Target: a DUF7662 domain-containing protein from Bacillota.

Target sequence: MAKGDKYIGLKRYLQSSTAPIVTLSFNDIEQIIGNILPKSAYVHAEVWWANDYTHSQAIAWIDAGYETDYVTDTYKDEKITFVKR

Starting nanobody, numbered sequentially along the chain: EVQLVESGGGLVQPGGSLRLSCAASGFTSSITRMGWFRQAPGQEREFVALILLRIPFSDYSDSARGRFTISRDNAKNTVYLQMNSLKPEDTGVYFCAAGGLGYGGGLGGFAYWGQGTQVTVSS

Folding the sequences together gives this model.
């Protein structure tokens, strides 16, 4: 496992998936990456979960072939939906 | 109290196989993952494999992928590492580890460690 890649577990999880749509709770993601998510993921979710390749977390899901579905995401319920491109 | 006890190490020829076991006890609900790490003399402890306890997901280092399989006994908190096609560079002390959510993340997400079991791959 590469040092300094906090979100590699999420990338690996999504890479192993064949599902066109994957919905994960924030708690699921924390278990997958082995660490708590930063407060920004909860408090500023609209920005934090955006498909902005300058964000290290977004690199993980984008490089796995997914994007967050911002229109349908229920981040107020502490969940995020990834859609395969 | 969390305890991890490894077994199954030994001496094996290149190309051989070993199965490591890790018997776990004293887990709290905060423990969500188990894994294997290894350490050769003079080197840093190196990730080998992990398995999540509540999500059906396992992951491997590049050197282990395709040769090693991590698995879990459904009835117990016992985790196994099946090691096939062993090479001399697999030689080292193998540690069972357990952890969960917490400050530190990544490798820091493993808070509990066994004493280790020696694996030696030599002709």
């Amino acid at each position: 496992m590469a040092k300094g890649d906090k979100y590699i577990g999420l990338k690996r999880y999504l890479q192993s998936s064949t599902a066109p749509i994957v919905t994960l709770s924030f708690n699921d993601i924390e278990q997958i990456i082995g660490n708590i998510l930063p407060k920004s993921a909860y408090v500023h979710a609209e920005v934090w979960w955006a498909n902005d390749y300058t964000h290290s977390q977004a690199i993980a899901w984008i490089d796995a072939g997914y994007e967050t579905d911002y229109v349908t995401d229920t981040y107020k319920d502490e969940k995020i939906t990834f859609v395969k491109r | 109290e969390v305890q991890l006890v490894e077994s199954g190490g030994g001496l094996v020829q290149p190309g051989g196989s070993l199965r490591l076991s890790c018997a776990a006890s004293g887990f709290t609900s905060s423990i969500t993952r188990m894994g294997w790490f290894r350490q050769a003399p003079g080197q840093e402890r190196e990730f080998v494999a992990l398995i999540l306890l509540r999500i059906p997901f396992s992951d491997y280092s590049d050197s282990a992928r395709g040769r090693f399989t991590i698995s879990r006994d459904n009835a117990k908190n016992t985790v196994y590492l099946q090691m096939n096609s062993l090479k001399p560079e697999d030689t080292g002390v193998y540690f069972c580890a357990a952890g969960g959510l917490g400050y530190g993340g990544g490798l820091g997400g493993f808070a509990y460690w066994g004493q280790g079991t020696q694996v030696t791959v030599s002709s």

All structures and binding effects here are computed by a model rather than measured.

## Step 1: L101->V

In the binder's CDR3, L101 rests against target E30, Q31 and N35. Valine is predicted to strengthen binding greatly and is carried forward. It keeps those contacts and adds target I36, probably because the shorter side chain lets the loop settle closer.

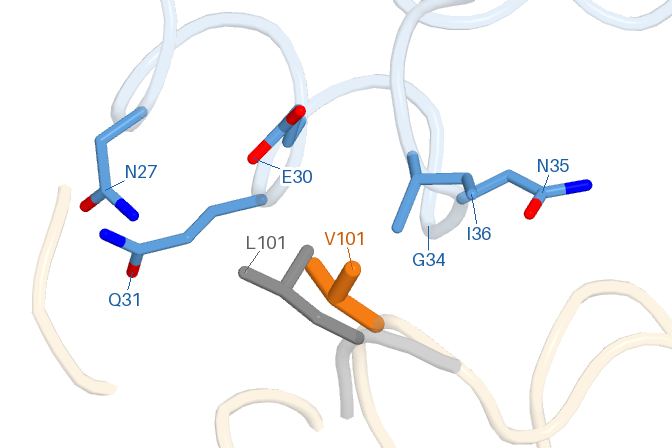
L101->V near target E30, Q31, N35 and I36, with the old side chain gray, the new one orange and target residues blue. Here and below, any dashes link polar atoms that lie close in one sampled model; only those that persist from model to model count as bonds in the text.

## Step 2: L52->Y

CDR2 residue L52 touches target Q31 and I32. By the model, the tyrosine variant is far less likely to bind than the best design so far, and it is dropped. No reliable binding pose emerges; the ring may be too bulky here.

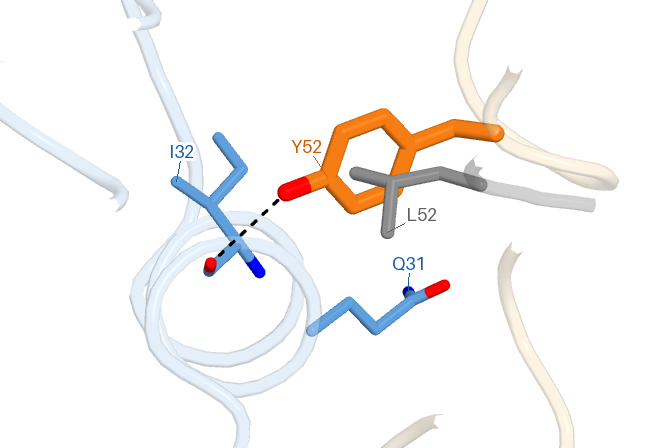
L52->Y beside target Q31 and I32.

## Step 3: R33->Y

R33, in CDR1, hydrogen-bonds to the target backbone at Q31 and I32. Tyrosine is expected to reduce affinity sharply, so arginine stays. The model cannot place this variant with confidence. Tyrosine presumably cannot replace arginine's several hydrogen-bond donors.

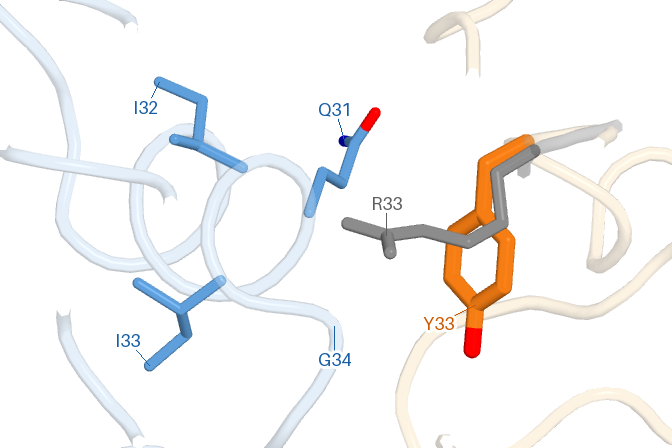
R33->Y near target Q31, I32, I33 and G34.

## Step 4: R54->N + Y103->R

R54 in CDR2 grazes target Q31, while Y103 in CDR3 has no stable target contact. Together the mutations are expected to enhance affinity, and both are kept. N54 hydrogen-bonds to Q31, and R103 brushes target N35 and I36. Binder G102 gains backbone hydrogen bonds with target G34 and I36, and binder I55 reaches target Y13. Both loops seem better seated, though neither mutation can be credited alone.

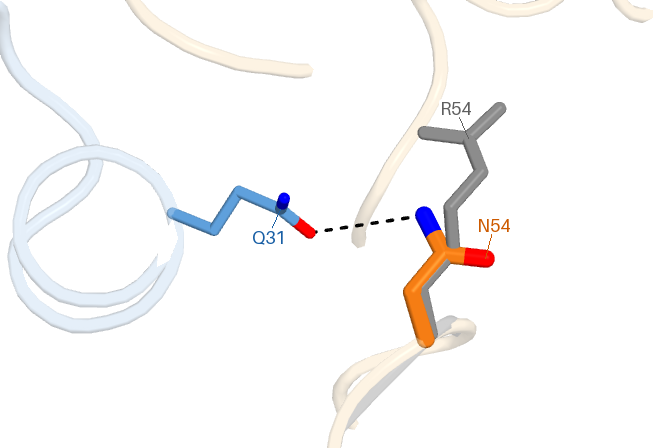
R54->N beside target Q31.

## Step 5: R33->E

Binder R33 still bonds to the backbone of target Q31 and I32. Glutamate is predicted to weaken binding greatly and is discarded. It makes no lasting contact, likely because it cannot donate hydrogen bonds to backbone carbonyls. CDR2 contacts rearrange, and binder G102 loses its bond to target I36.

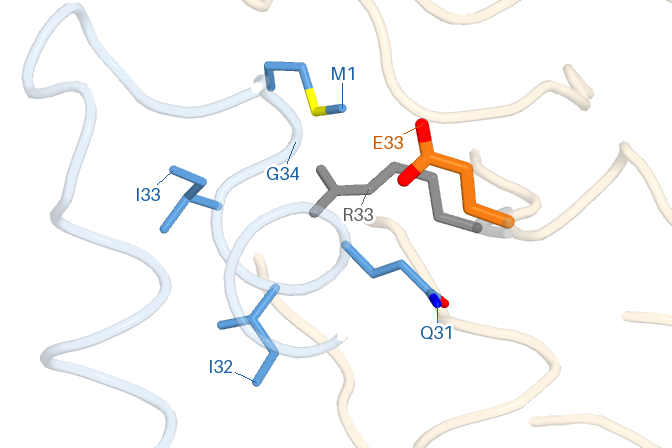
R33->E near target M1 and Q31 through G34.

## Step 6: G108->E

G108 in CDR3 only skims target G34. Predicted binding is essentially unchanged, and glycine remains. The glutamate finds no consistent partner, suggesting that it lies outside the interface.

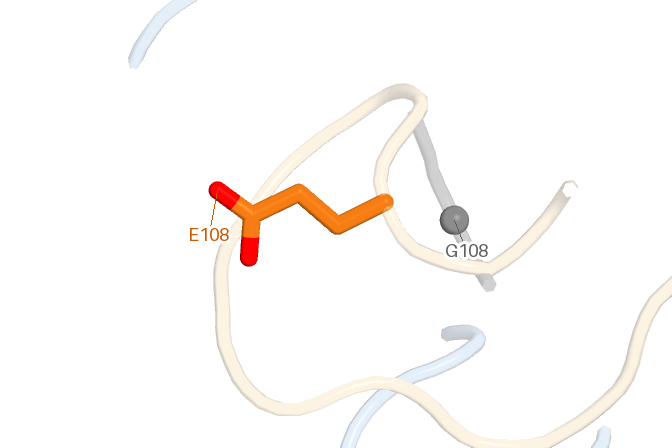
G108->E, with the old binder laid onto the new pose and no target residue close enough to draw.

## Step 7: V101->L

Binder V101 contacts target E30, Q31, N35 and I36. Restoring leucine is expected to reduce affinity substantially, so valine stays. Leucine trades Q31 and I36 for G34, and backbone hydrogen bonds from binder G102 and G104 to target I36 and N35 disappear. As in step 1, the longer side chain appears to hold the loops apart.

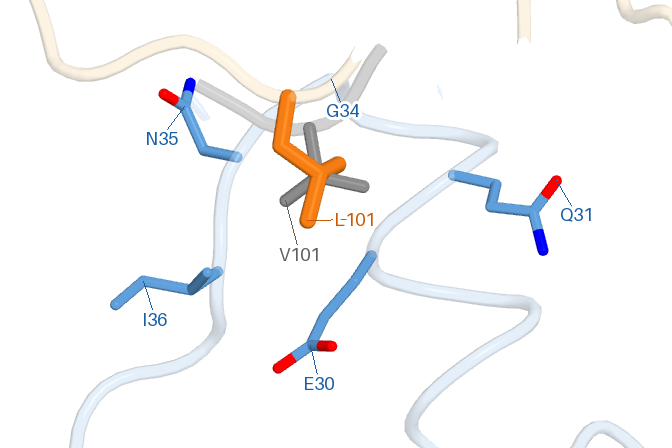
V101->L among target E30, Q31, G34, N35 and I36.

## Step 8: G106->Y

G106 in CDR3 makes no persistent contact with the target. With tyrosine, the model finds the nanobody more likely to bind, making this the best design so far. Y106 nestles against target M1, I8, G9 and I33 and forms a backbone hydrogen bond with I33. Covering this largely nonpolar patch probably outweighs the lost bond between binder G104 and target N35.

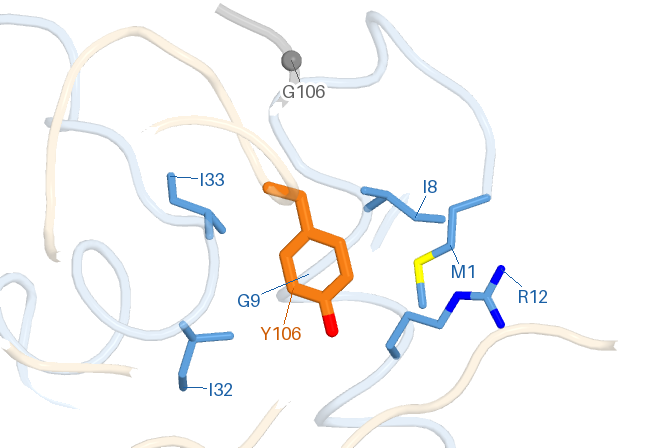
G106->Y near target M1, I8, G9 and I33, with the old binder laid onto the new pose.

## Step 9: I55->V

I55 in CDR2 lies against target Y13, D28, Q31 and I32. Expected affinity hardly moves, and isoleucine is retained. Valine keeps only D28 and I32, and binder Y106 loses its backbone bond. A new bond from the binder's Y60 backbone to target R12 may compensate.

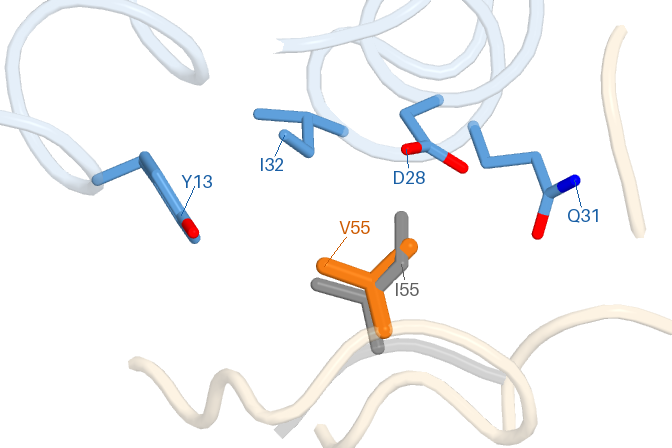
I55->V among target Y13, D28, Q31 and I32.

## Step 10: L107->V

CDR3 residue L107 touches target M1. The valine variant is about as likely to bind, by the model, and is not adopted. It still reaches M1, so a smaller nonpolar group seems sufficient, although binder R103 slips off target I36.

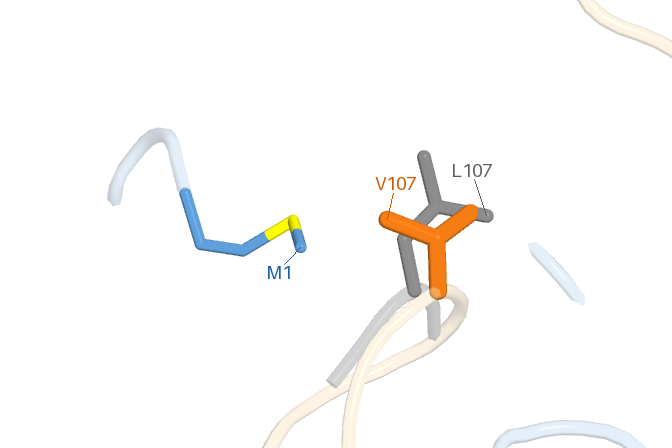
L107->V beside target M1.

## Step 11: F57->Y + Y106->L

F57 in CDR2 leans on target R12 and Y13, while binder Y106 covers target M1, I8, G9 and I33. The pair is predicted to weaken binding severely and is dropped. Y57 keeps its contacts and adds a hydrogen bond to the Y13 backbone, but L106 has no stable contact. Losing the ring at 106 is the likelier cause, though the mutations are not tested separately.

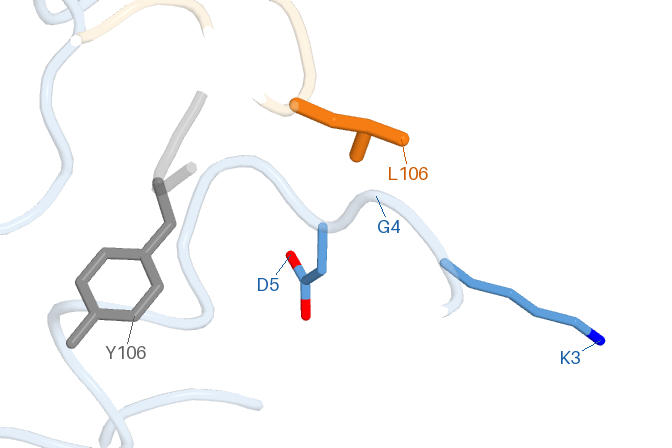
Y106->L near target K3, G4 and D5, with the old binder laid onto the new pose.

## Step 12: F57->W + D59->Y

In CDR2, F57 contacts target R12 and Y13, and D59 forms a salt bridge with R12. The combination is expected to reduce affinity, so neither mutation is kept. Both new rings retain packing, and W57 hydrogen-bonds to target S16, but the salt bridge is gone. That loss may be responsible, along with binder I55 and R103 leaving target Y13 and I36.

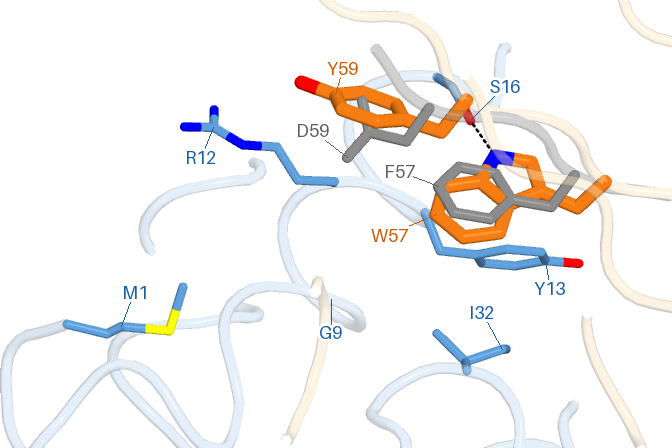
F57->W + D59->Y near target R12, Y13 and S16.

## Step 13: D59->S

Binder D59, the charged partner of target R12, now changes alone. Serine makes binding far less likely in the model, and aspartate stays. S59 scarcely reaches R12, pointing to the salt bridge as important. In CDR3, G105 gains a backbone bond to target N35 while Y106 loses its bond to target I33.

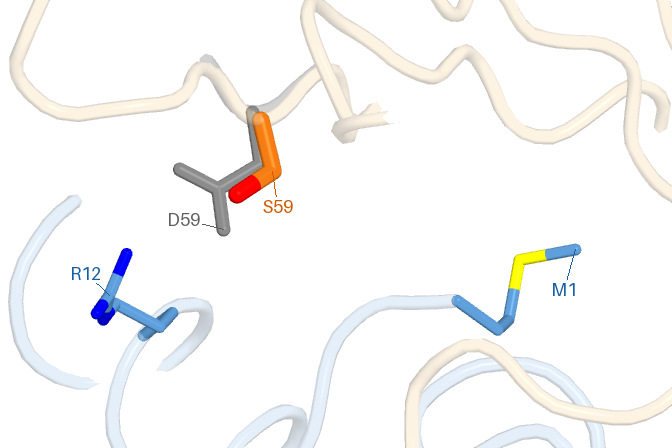
D59->S near target M1 and R12.

## Step 14: L107->F

Binder L107 sits against target M1. Phenylalanine leaves predicted binding about level, so leucine remains. The ring also touches only M1, which with step 10 suggests a position tolerant of different nonpolar sizes.

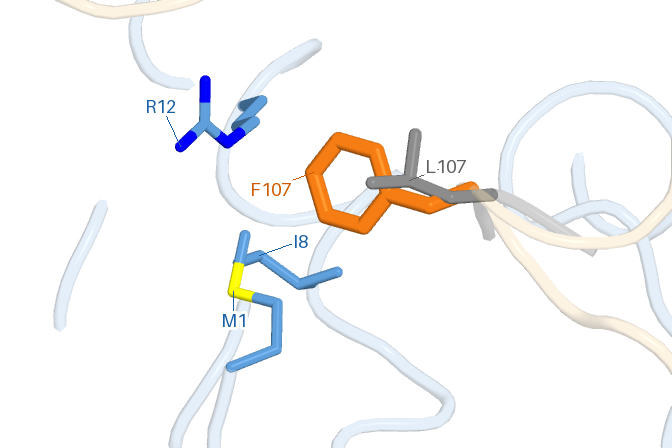
L107->F near target M1, I8 and R12.

## Step 15: R103->K

R103 in CDR3 rests on target I36. Lysine is expected to have little effect on affinity and is not carried forward. It merely brushes target N35, implying that arginine's contact with I36 contributes little.

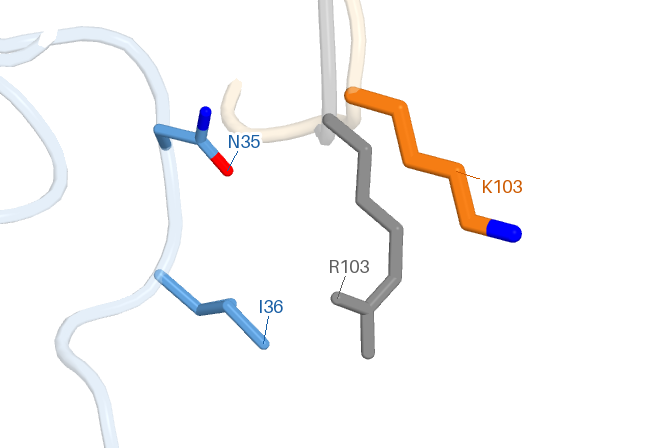
R103->K beside target N35 and I36.

## Step 16: L52->D

Binder L52 now contacts target I32 alone. Aspartate is predicted to weaken binding drastically and is rejected. The model settles on no dependable pose, plausibly because burying a charge against isoleucine is costly.

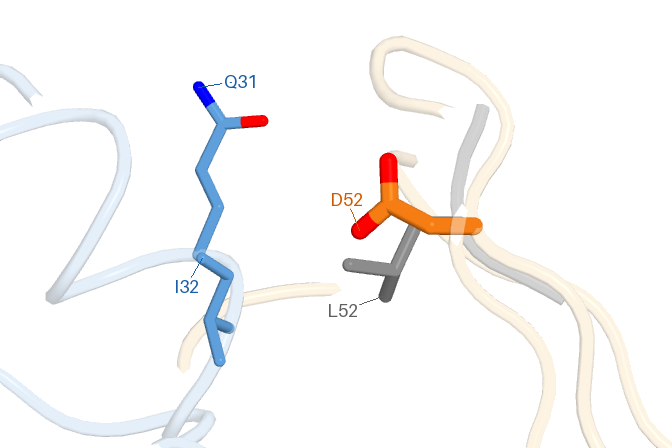
L52->D beside target Q31 and I32.

## Step 17: F57->V

Binder F57 spans target R12 and Y13. By the model, the valine variant is less likely to bind, so phenylalanine stays. V57 holds only Y13, apparently too short to cover both. Despite gains elsewhere, binder T32 and N54 also lose target Q31, and binder I55 loses Y13.

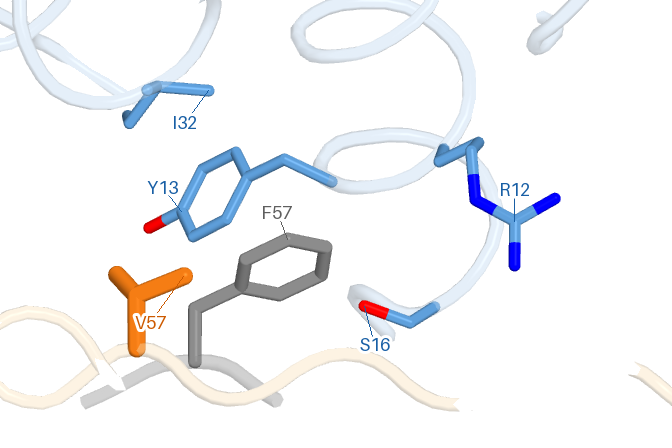
F57->V near target R12, Y13, S16 and I32.

## Step 18: L52->F + D59->Q

Binder L52 touches target I32, and binder D59 pairs with target R12. These mutations are expected to reduce affinity steeply and are set aside. F52 contacts Q31 and I32, while Q59 only grazes R12. Binder R33 and N54 lose hydrogen bonds to I32 and Q31 respectively, and F57 leaves R12. Crowding at 52 and the missing salt bridge could both contribute.

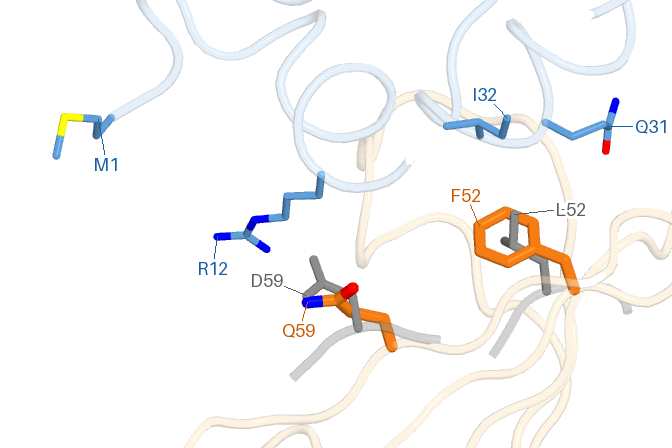
L52->F + D59->Q near target M1, R12, Q31 and I32.

## Final design

The best design overall comes from step 8 and carries R54->N + L101->V + Y103->R + G106->Y. It is predicted to bind far more strongly than the start, with a confidently modelled interface.

Final sequence: EVQLVESGGGLVQPGGSLRLSCAASGFTSSITRMGWFRQAPGQEREFVALILLNIPFSDYSDSARGRFTISRDNAKNTVYLQMNSLKPEDTGVYFCAAGGVGRGGYLGGFAYWGQGTQVTVSS

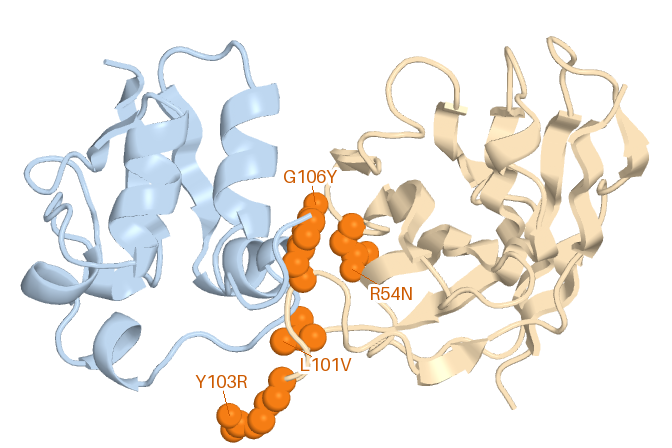
The final complex, with the target pale blue, the binder pale orange and side chains that differ from the start as orange spheres.

## What the predictions favor

Around target Q31 and I32, the predictions favor arginine at binder position 33 to bond with the backbone, and leucine at 52 for compact nonpolar packing. Binder N54 adds a hydrogen bond, though its benefit is seen only together with R103. At target R12 and Y13, they favor an aromatic ring at binder 57 and a negative charge at 59. In CDR3, they favor a short valine at 101 beside the target's G34 to I36 loop, and tyrosine at 106 over the nonpolar patch.

Binder positions 55, 103, 107 and 108 tolerate the single substitutions tried. The changes to avoid are replacing R33, putting bulk or charge at 52, shrinking 57, neutralizing 59, lengthening 101 and removing the ring at 106.